Nanobody recognition of a GFA family protein

The target was a GFA family protein from Thiosocius teredinicola, possibly a single domain of it.

Target sequence: MPKQIIEGGCQCGAVRYVIEGEPIMAAICHCSTCRKANAAPAVAWAMFESGQVAFVAGQLKKYEASEEAIRGFCAECGTQISFEAEYLPGLIDITVGSFDKPESVQPSMHYWYSRHLSWAEFSDELPRYSEFPPVEQ

Starting nanobody, the binder: QVQLVESGGGLVQPGGRLRLSCAASGFTTEIYLEQWYRQSPGTERELVAAISYVGQRTDYGDSVKGRFTISRDNAKTTVYLEMNSLKPEDTATYYCSALARGGFYWGRGTQVTVSS

Modelled complex:
Amino acid sequence: MPKQIIEGGCQCGAVRYVIEGEPIMAAICHCSTCRKANAAPAVAWAMFESGQVAFVAGQLKKYEASEEAIRGFCAECGTQISFEAEYLPGLIDITVGSFDKPESVQPSMHYWYSRHLSWAEFSDELPRYSEFPPVEQ
Amino acid sequence: QVQLVESGGGLVQPGGRLRLSCAASGFTTEIYLEQWYRQSPGTERELVAAISYVGQRTDYGDSVKGRFTISRDNAKTTVYLEMNSLKPEDTATYYCSALARGGFYWGRGTQVTVSS
């Protein structure tokens, strides 16, 4: 099958990436740390194997959000790009908002919905899971 | 049809050991990650251990580091959790999960009880 190519990067152009293949999953996260890190009510993520993602210009500045989690962002303009965690070894989340064509990926669920802001309602009918990883029931 | 089946749970004394197994079947796409979670009544599920196919990386919850080991059968479909130096607080239902295309899949769990 032909492989999907996703291109993206930060607002200023200093960091660029190319992703080969489809995401493993894509979701909207409502957790409080994603909210603070992105200064946004919720964040859309697409998850990939780390080897699917190649940075073709620049490199991310890293913030150790905890002993277990690292966020990558552009040092020049602040665009939040990546999330990696020890509990998801070998995997990387990329912000869908940093894709050149963010509609090329469709989130299929919400997680950490137990932390959602009451005034930031999404109108979709996607499953809403209270925590991560999503658990049915 | 996708299935994850846990086995190896049981009753054991403090300081004892157990080995849990998770057999995967019915997956037609790659499994990217397998994890063990545990849950006691009235609590949230807690990560115990994770193993990825890529790079053979592992991770452990803080409360089990140094005591538990996750591993994978190279012939493929089985993931193990070796549990040593078991404590009463390790008592829980242990669940296997797998990340494959589309999201996470779960087994039904196996009970581990640590008591004298």

The site combined hydrophobic strand residues (I24, M25, M47, L91), a loop bearing Y87, L88 and P89, and a proline-rich stretch from F132 to V135, with several glutamates among them. Numbering is sequential along each chain and follows no antibody scheme. All structures and outcomes here were computed, and none was measured in a laboratory. Each trial made replacements in the binder and was compared with the current lead, initially the starting nanobody.

Trial 1. L99F, in CDR3, was expected to reduce affinity. The leucine had rested against target I24, and the phenylalanine also reached target M25, M47 and L88. Wider contact was therefore no guarantee of a better fit, perhaps because the rigid ring was awkward to accommodate in this hydrophobic patch.

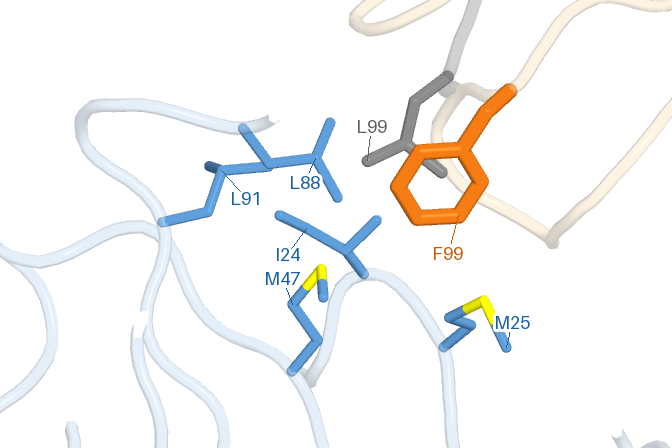
L99F beside target I24, M25, M47 and L88, with the old side chain gray, the new one orange and target residues blue. Dashes in these pictures mark polar contacts in a single prediction; the text counts only contacts that most of the models share.

Trial 2. E30T, R57K and G103A together left predicted affinity about the same. Threonine removed a CDR1 negative charge from beside target E49 but formed no lasting contact of its own. Lysine in CDR2 only brushed target P89, where arginine had packed, and alanine in CDR3 lost the glycine's faint contact with target I24 and M25. Small gains and losses may have cancelled, and the lead was unchanged.

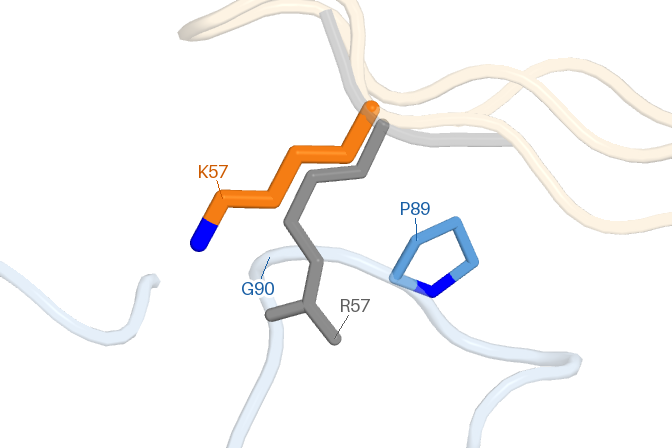
R57K near target P89 and G90.

Trial 3. The CDR3 pair G102D and G103L was expected to hurt greatly. Binder G102 had formed a backbone-to-backbone hydrogen bond with target I24, while G103 lay lightly against I24 and M25. The variant could not be placed reliably on the target. Glycine permits close approach and unusual backbone angles, which the new side chains may have prevented.

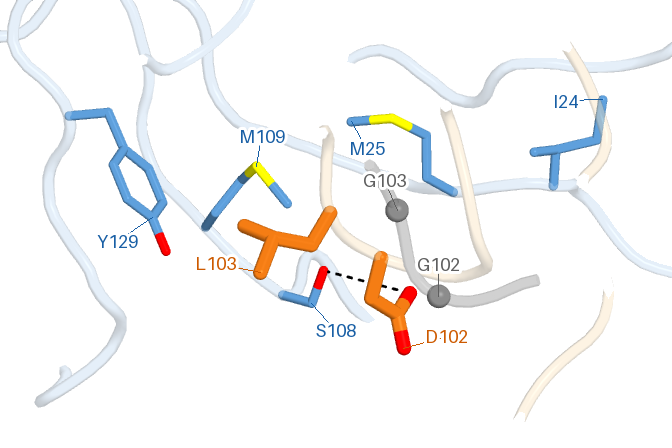
G102D and G103L with target I24, M25, S108 and M109.

Trial 4. With Y32L, R57G and L99E, a large reduction in affinity was expected. Binder Y32 had packed against target I24 and E49, R57 against P89, and L99 against I24. No dependable binding mode emerged. A carboxylate facing a hydrophobic patch was a plausible cause, though the loss of the tyrosine or arginine could also have mattered.

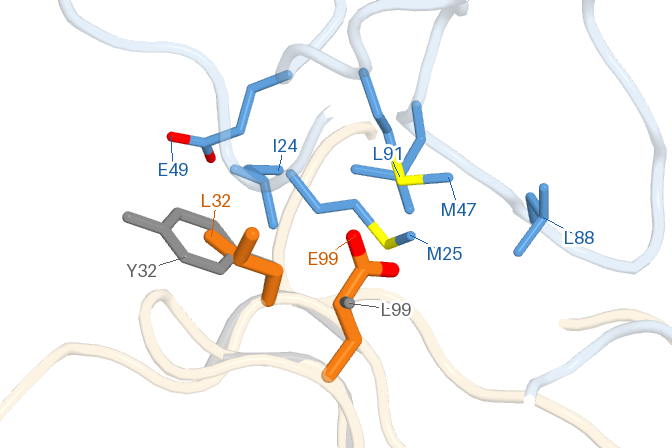
L99E and Y32L laid onto the earlier design's pose, near target I24, M25, M47 and E49.

Trial 5. D59E and R101D were expected neither to help nor to hurt appreciably. The longer CDR2 acid remained beside the like charge of target E86 and exchanged contact with Y87 for P89. At binder position 101, a hydrogen bond to the backbone of target P23 gave way to a glancing contact with I24. That bond appeared dispensable in this setting, and the lead stayed as it was.

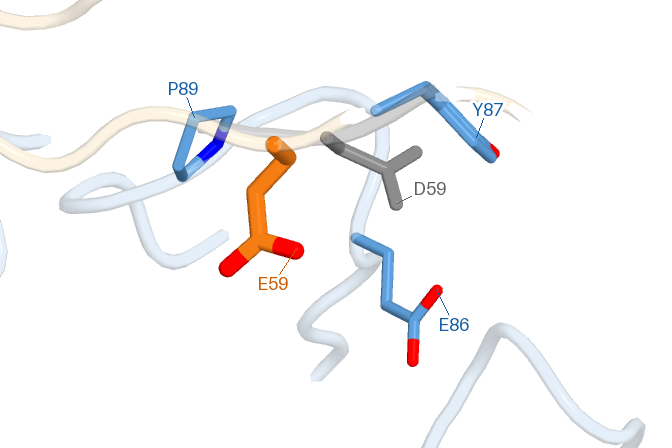
D59E beside target E86, Y87 and P89.

Trial 6. Two CDR1 replacements, Y32N and L33I, were expected to lower affinity. Asparagine still touched target I24 and gained a hydrogen bond to E49, while isoleucine kept the leucine's partners, target L88, P89 and L91. Elsewhere, binder R101 lost its bond to the target P23 backbone. The new hydrogen bond may have been poor compensation for an aromatic surface, although the altered branching at position 33 could have contributed.

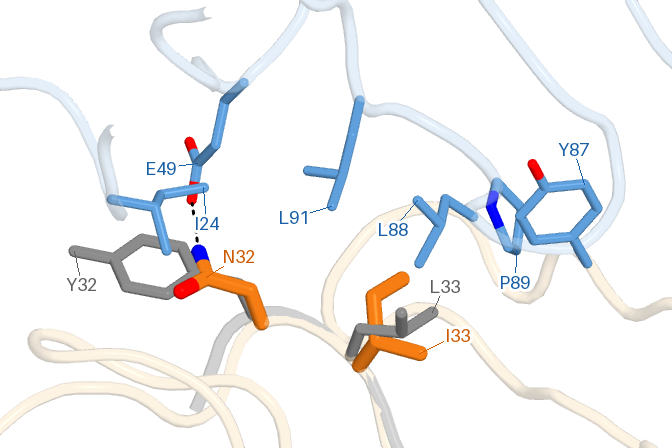
L33I and Y32N with target I24, E49, L88, P89 and L91.

Trial 7. E30K and A100P were expected to enhance affinity. Where binder E30 had faced the like charge of target E49, lysine formed a salt bridge. Proline, like the alanine before it, only grazed target I24, but may have stiffened CDR3. The switch from repulsion to attraction was the more evident explanation, though neither replacement was tested alone. Both were carried forward in the new lead.

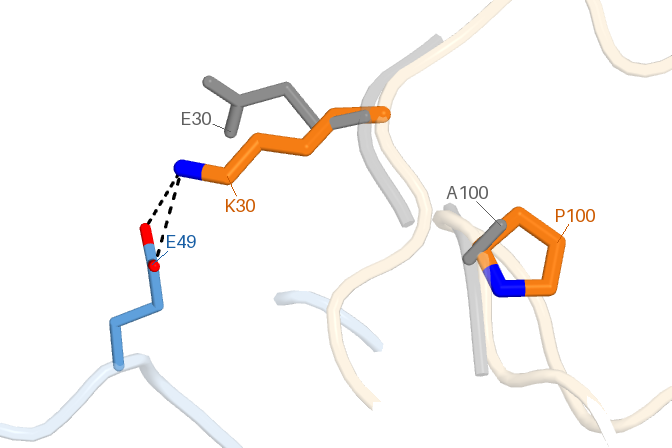
E30K and A100P, shown with target E49.

Trial 8. S52V, R57S and G103T were expected to hurt. Valine packed against target P89 as serine had, and position 57 remained marginal to that proline. Threonine at 103 skimmed target M109 and P134 instead of M25 and M109, and binder R101 lost a hydrogen bond to the target E22 backbone. These modest shifts did not point to a single cause.

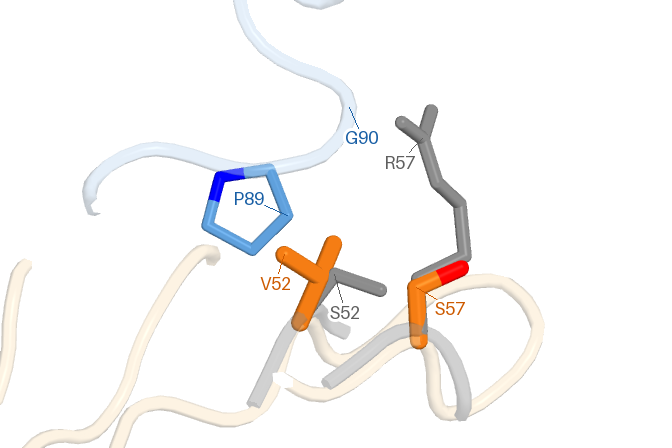
S52V and R57S near target P89 and G90.

Trial 9. For Y32H, L99V and G102S, the expected loss of affinity was large. All three original residues had engaged target I24, the tyrosine and leucine through packing and the glycine through its backbone. The variant's position on the target became uncertain. Changing them together probably undermined the fit around that isoleucine.

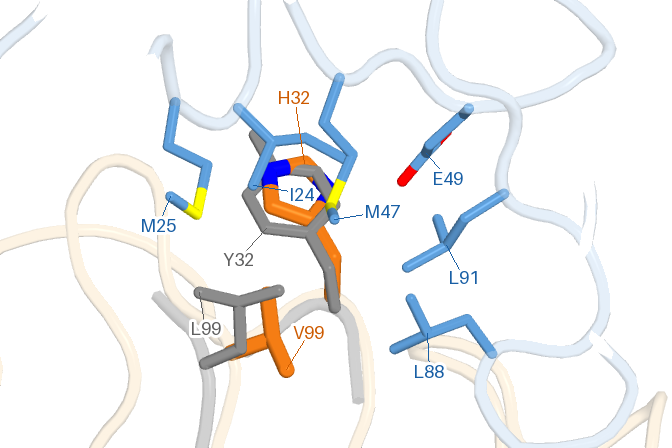
Y32H and L99V with target I24, M25, M47 and E49.

Trial 10. R57K alone was expected to reduce affinity sharply. Locally, little changed: arginine had lightly touched target P89 and G90, and lysine still brushed P89. Farther away, binder Y37 and F104 lost their packing against target P133, and R45 lost V135. The local contacts did not explain this, and the same replacement had been part of a neutral combination in trial 2.

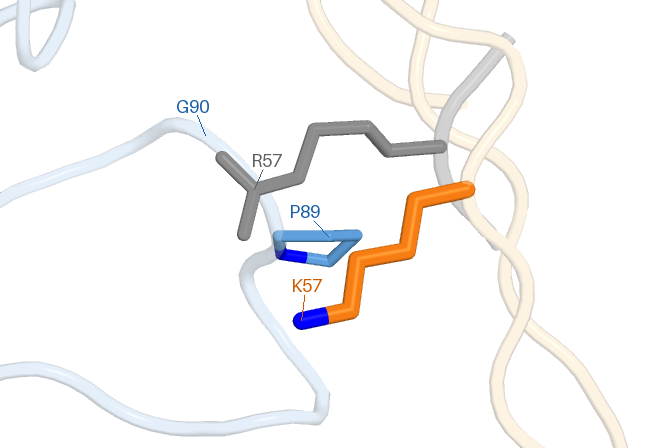
R57K beside target P89 and G90.

Trial 11. V54A, R57K and G103R together were expected to help. Alanine in CDR2 gave up a faint contact with target E49, and lysine stayed at the fringe of P89 and G90. Arginine at 103 reached target E136, packing against it and forming a salt bridge that glycine could not offer. This pairing was a likely, though unisolated, source of the gain. All three replacements entered the current lead, including the lysine that had fared badly alone.

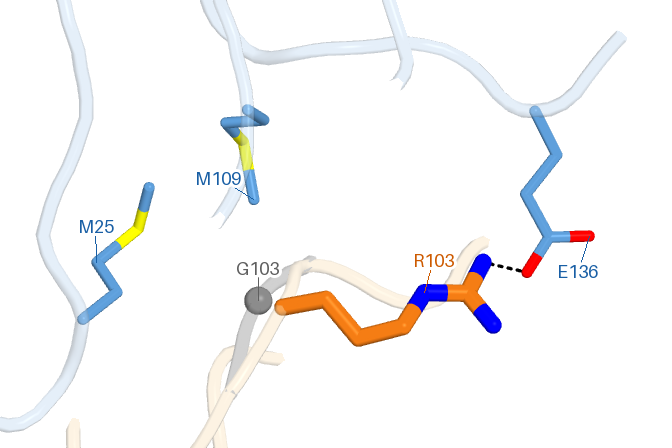
G103R with target M25, M109 and E136.

Trial 12. I51V, F104H and Y105W were expected to hurt severely. Binder I51 had been peripheral to target P89 and Y105 had no consistent partner, but F104 had lain against target M25, F132, P133 and P134. The prediction settled on no clear arrangement. The smaller, more polar histidine was the likeliest suspect, since it would cover that nonpolar surface less well.

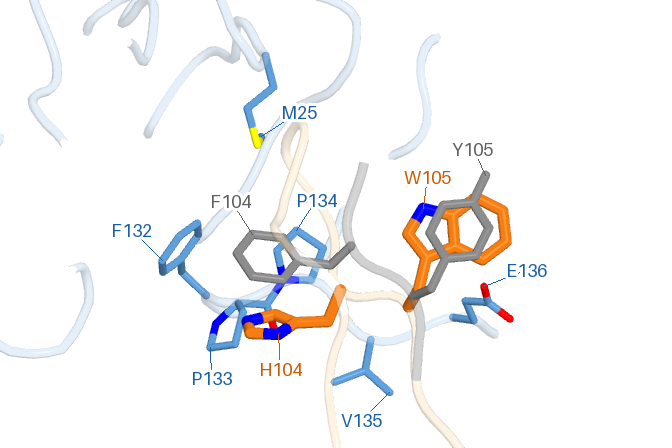
F104H and Y105W laid onto the earlier design's pose, near target M25 and F132 to E136.

Trial 13. A steep fall in affinity was expected from Y32E, R101L and F104A. The set removed the tyrosine from target I24 and E49, the phenylalanine from M25 and the proline-rich stretch, and an arginine that had bonded to the E22 and P23 backbone and formed a salt bridge with E22. No trustworthy complex was obtained. Lost aromatic packing, the broken ion pair and a new acid near target E49 could each have contributed.

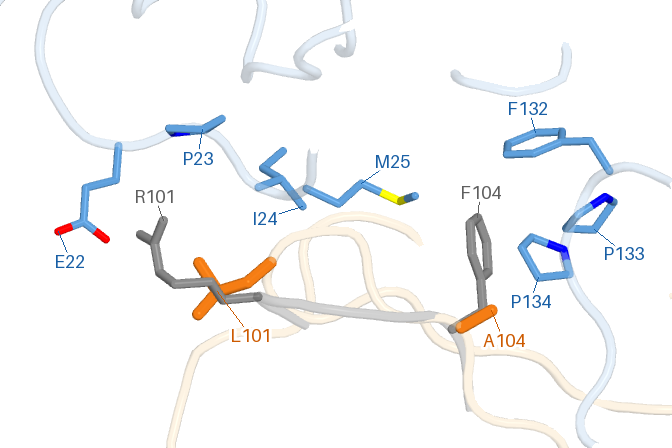
F104A and R101L laid onto the earlier design's pose, near target E22, P23, M25 and F132 to P134.

Trial 14. The single replacement L33S was expected to reduce affinity. Leucine had nestled against target L88, P89 and L91, which the small, polar serine scarcely reached. Binder S52 also lost its packing against P89. New contacts, from binder L99 to target M47 and binder F104 to target L88, did not make up the difference, suggesting that position 33 needed hydrophobic bulk.

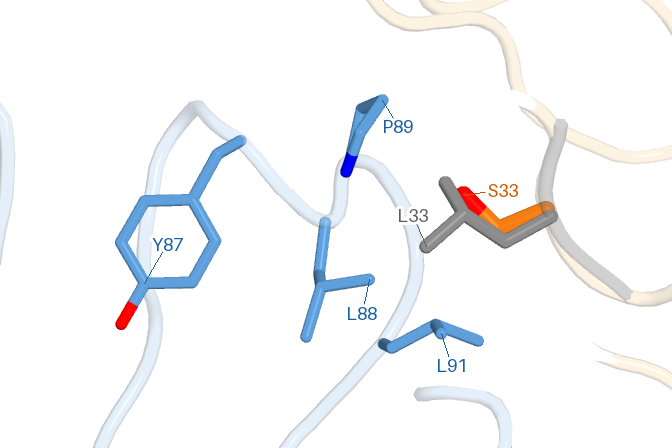
L33S with target Y87, L88, P89 and L91.

Trial 15. Y32M, A50P and L99I were expected to lower affinity greatly. Binder Y32 and L99 had both met target I24, and A50 had sat against P89. The variant had no well-defined placement. All the new side chains were nonpolar, so shape may have mattered as much as hydrophobicity, or proline may have distorted the strand at the start of CDR2.

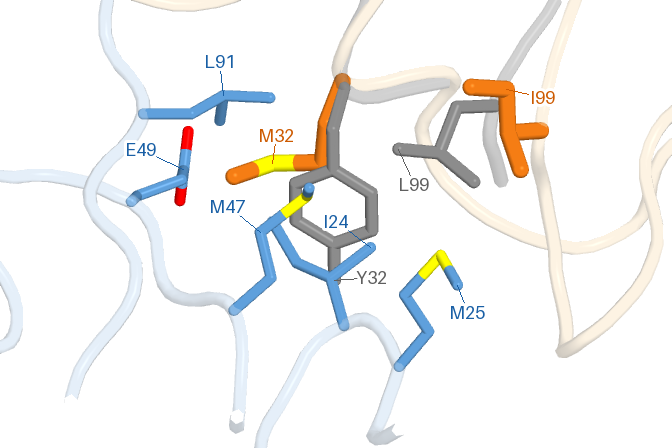
Y32M and L99I laid onto the earlier design's pose, near target I24, M25, M47 and E49.

Trial 16. Q56D, in CDR2, was expected to enhance affinity. Neither glutamine nor aspartate made steady contact with the target. Elsewhere, binder D62 no longer lay near the like charge of target E67. A subtle change in loop shape or orientation might have relieved that repulsion, but direct contacts offered no explanation. The replacement was kept in the current lead.

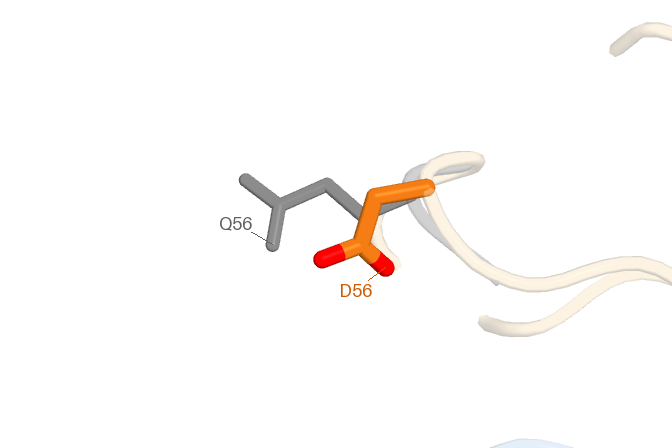
Q56D, with no target residue close enough to be drawn.

Trial 17. I51W, T58R and R101Q were expected to hurt considerably. Tryptophan remained marginal to target P89, and arginine at 58 lost the threonine's slight contact with it. Glutamine at 101 traded the salt bridge with target E22 for a hydrogen bond to the P23 backbone and packing against I24. Binder S52 gained a bond to the target P89 backbone and A54 met E49, but binder D62 again approached target E67. Poorer electrostatics may have outweighed the gains, although an acid at 101 had been tolerated in trial 5, so the bulky CDR2 replacements were also suspect.

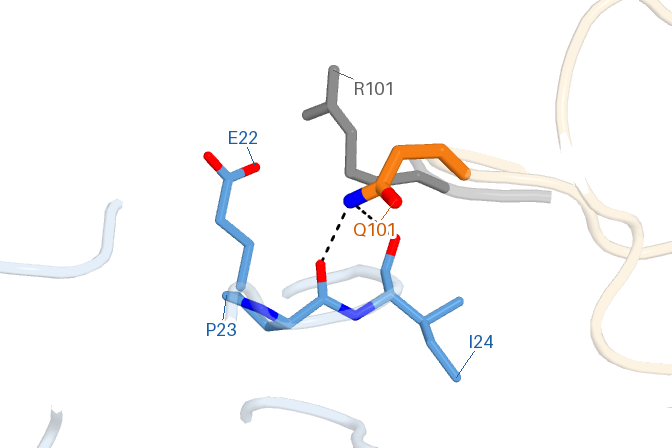
R101Q beside target E22, P23 and I24.

The best design was the lead from trial 16, carrying E30K, V54A, Q56D, R57K, A100P and G103R. Its interface was modelled with confidence, and its predicted affinity was far better than that of the start.

Final sequence: QVQLVESGGGLVQPGGRLRLSCAASGFTTKIYLEQWYRQSPGTERELVAAISYAGDKTDYGDSVKGRFTISRDNAKTTVYLEMNSLKPEDTATYYCSALPRGRFYWGRGTQVTVSS

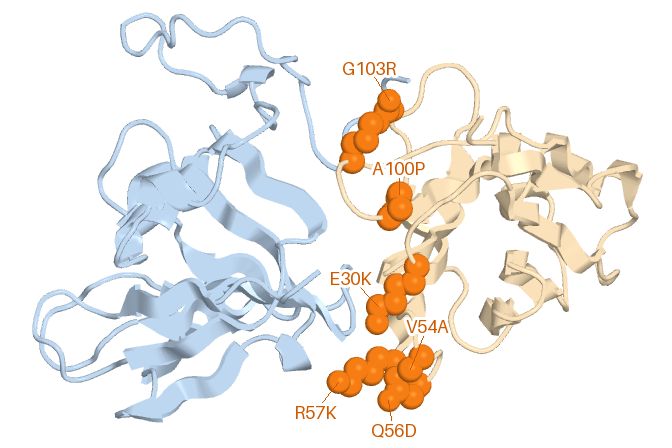
The whole final complex, with the target pale blue, the binder pale orange and side chains that differ from the start as orange spheres.

The predictions favored a closely fitted hydrophobic centre. Binder L33 supplied nonpolar bulk against target L88, P89 and L91, with small residues at 50 and 52 beside P89. Binder Y32, L99 and the backbone of G102 engaged target I24, while aromatic F104, Y37 and W106 covered the proline-rich stretch. Around this centre, the predictions favored basic side chains facing target glutamates: binder K30 at E49, R45 at E131, R101 at E22 and R103 at E136. Aspartate was preferred to glutamine at binder position 56, apparently indirectly, and the preference at 57 depended on context.

The changes to avoid were a small polar residue at binder position 33 and phenylalanine at 99. Every variant that altered Y32, G102 or F104 was also disfavored, though always in combination with other replacements, so the predictions supported preserving these residues while matching charges at the rim.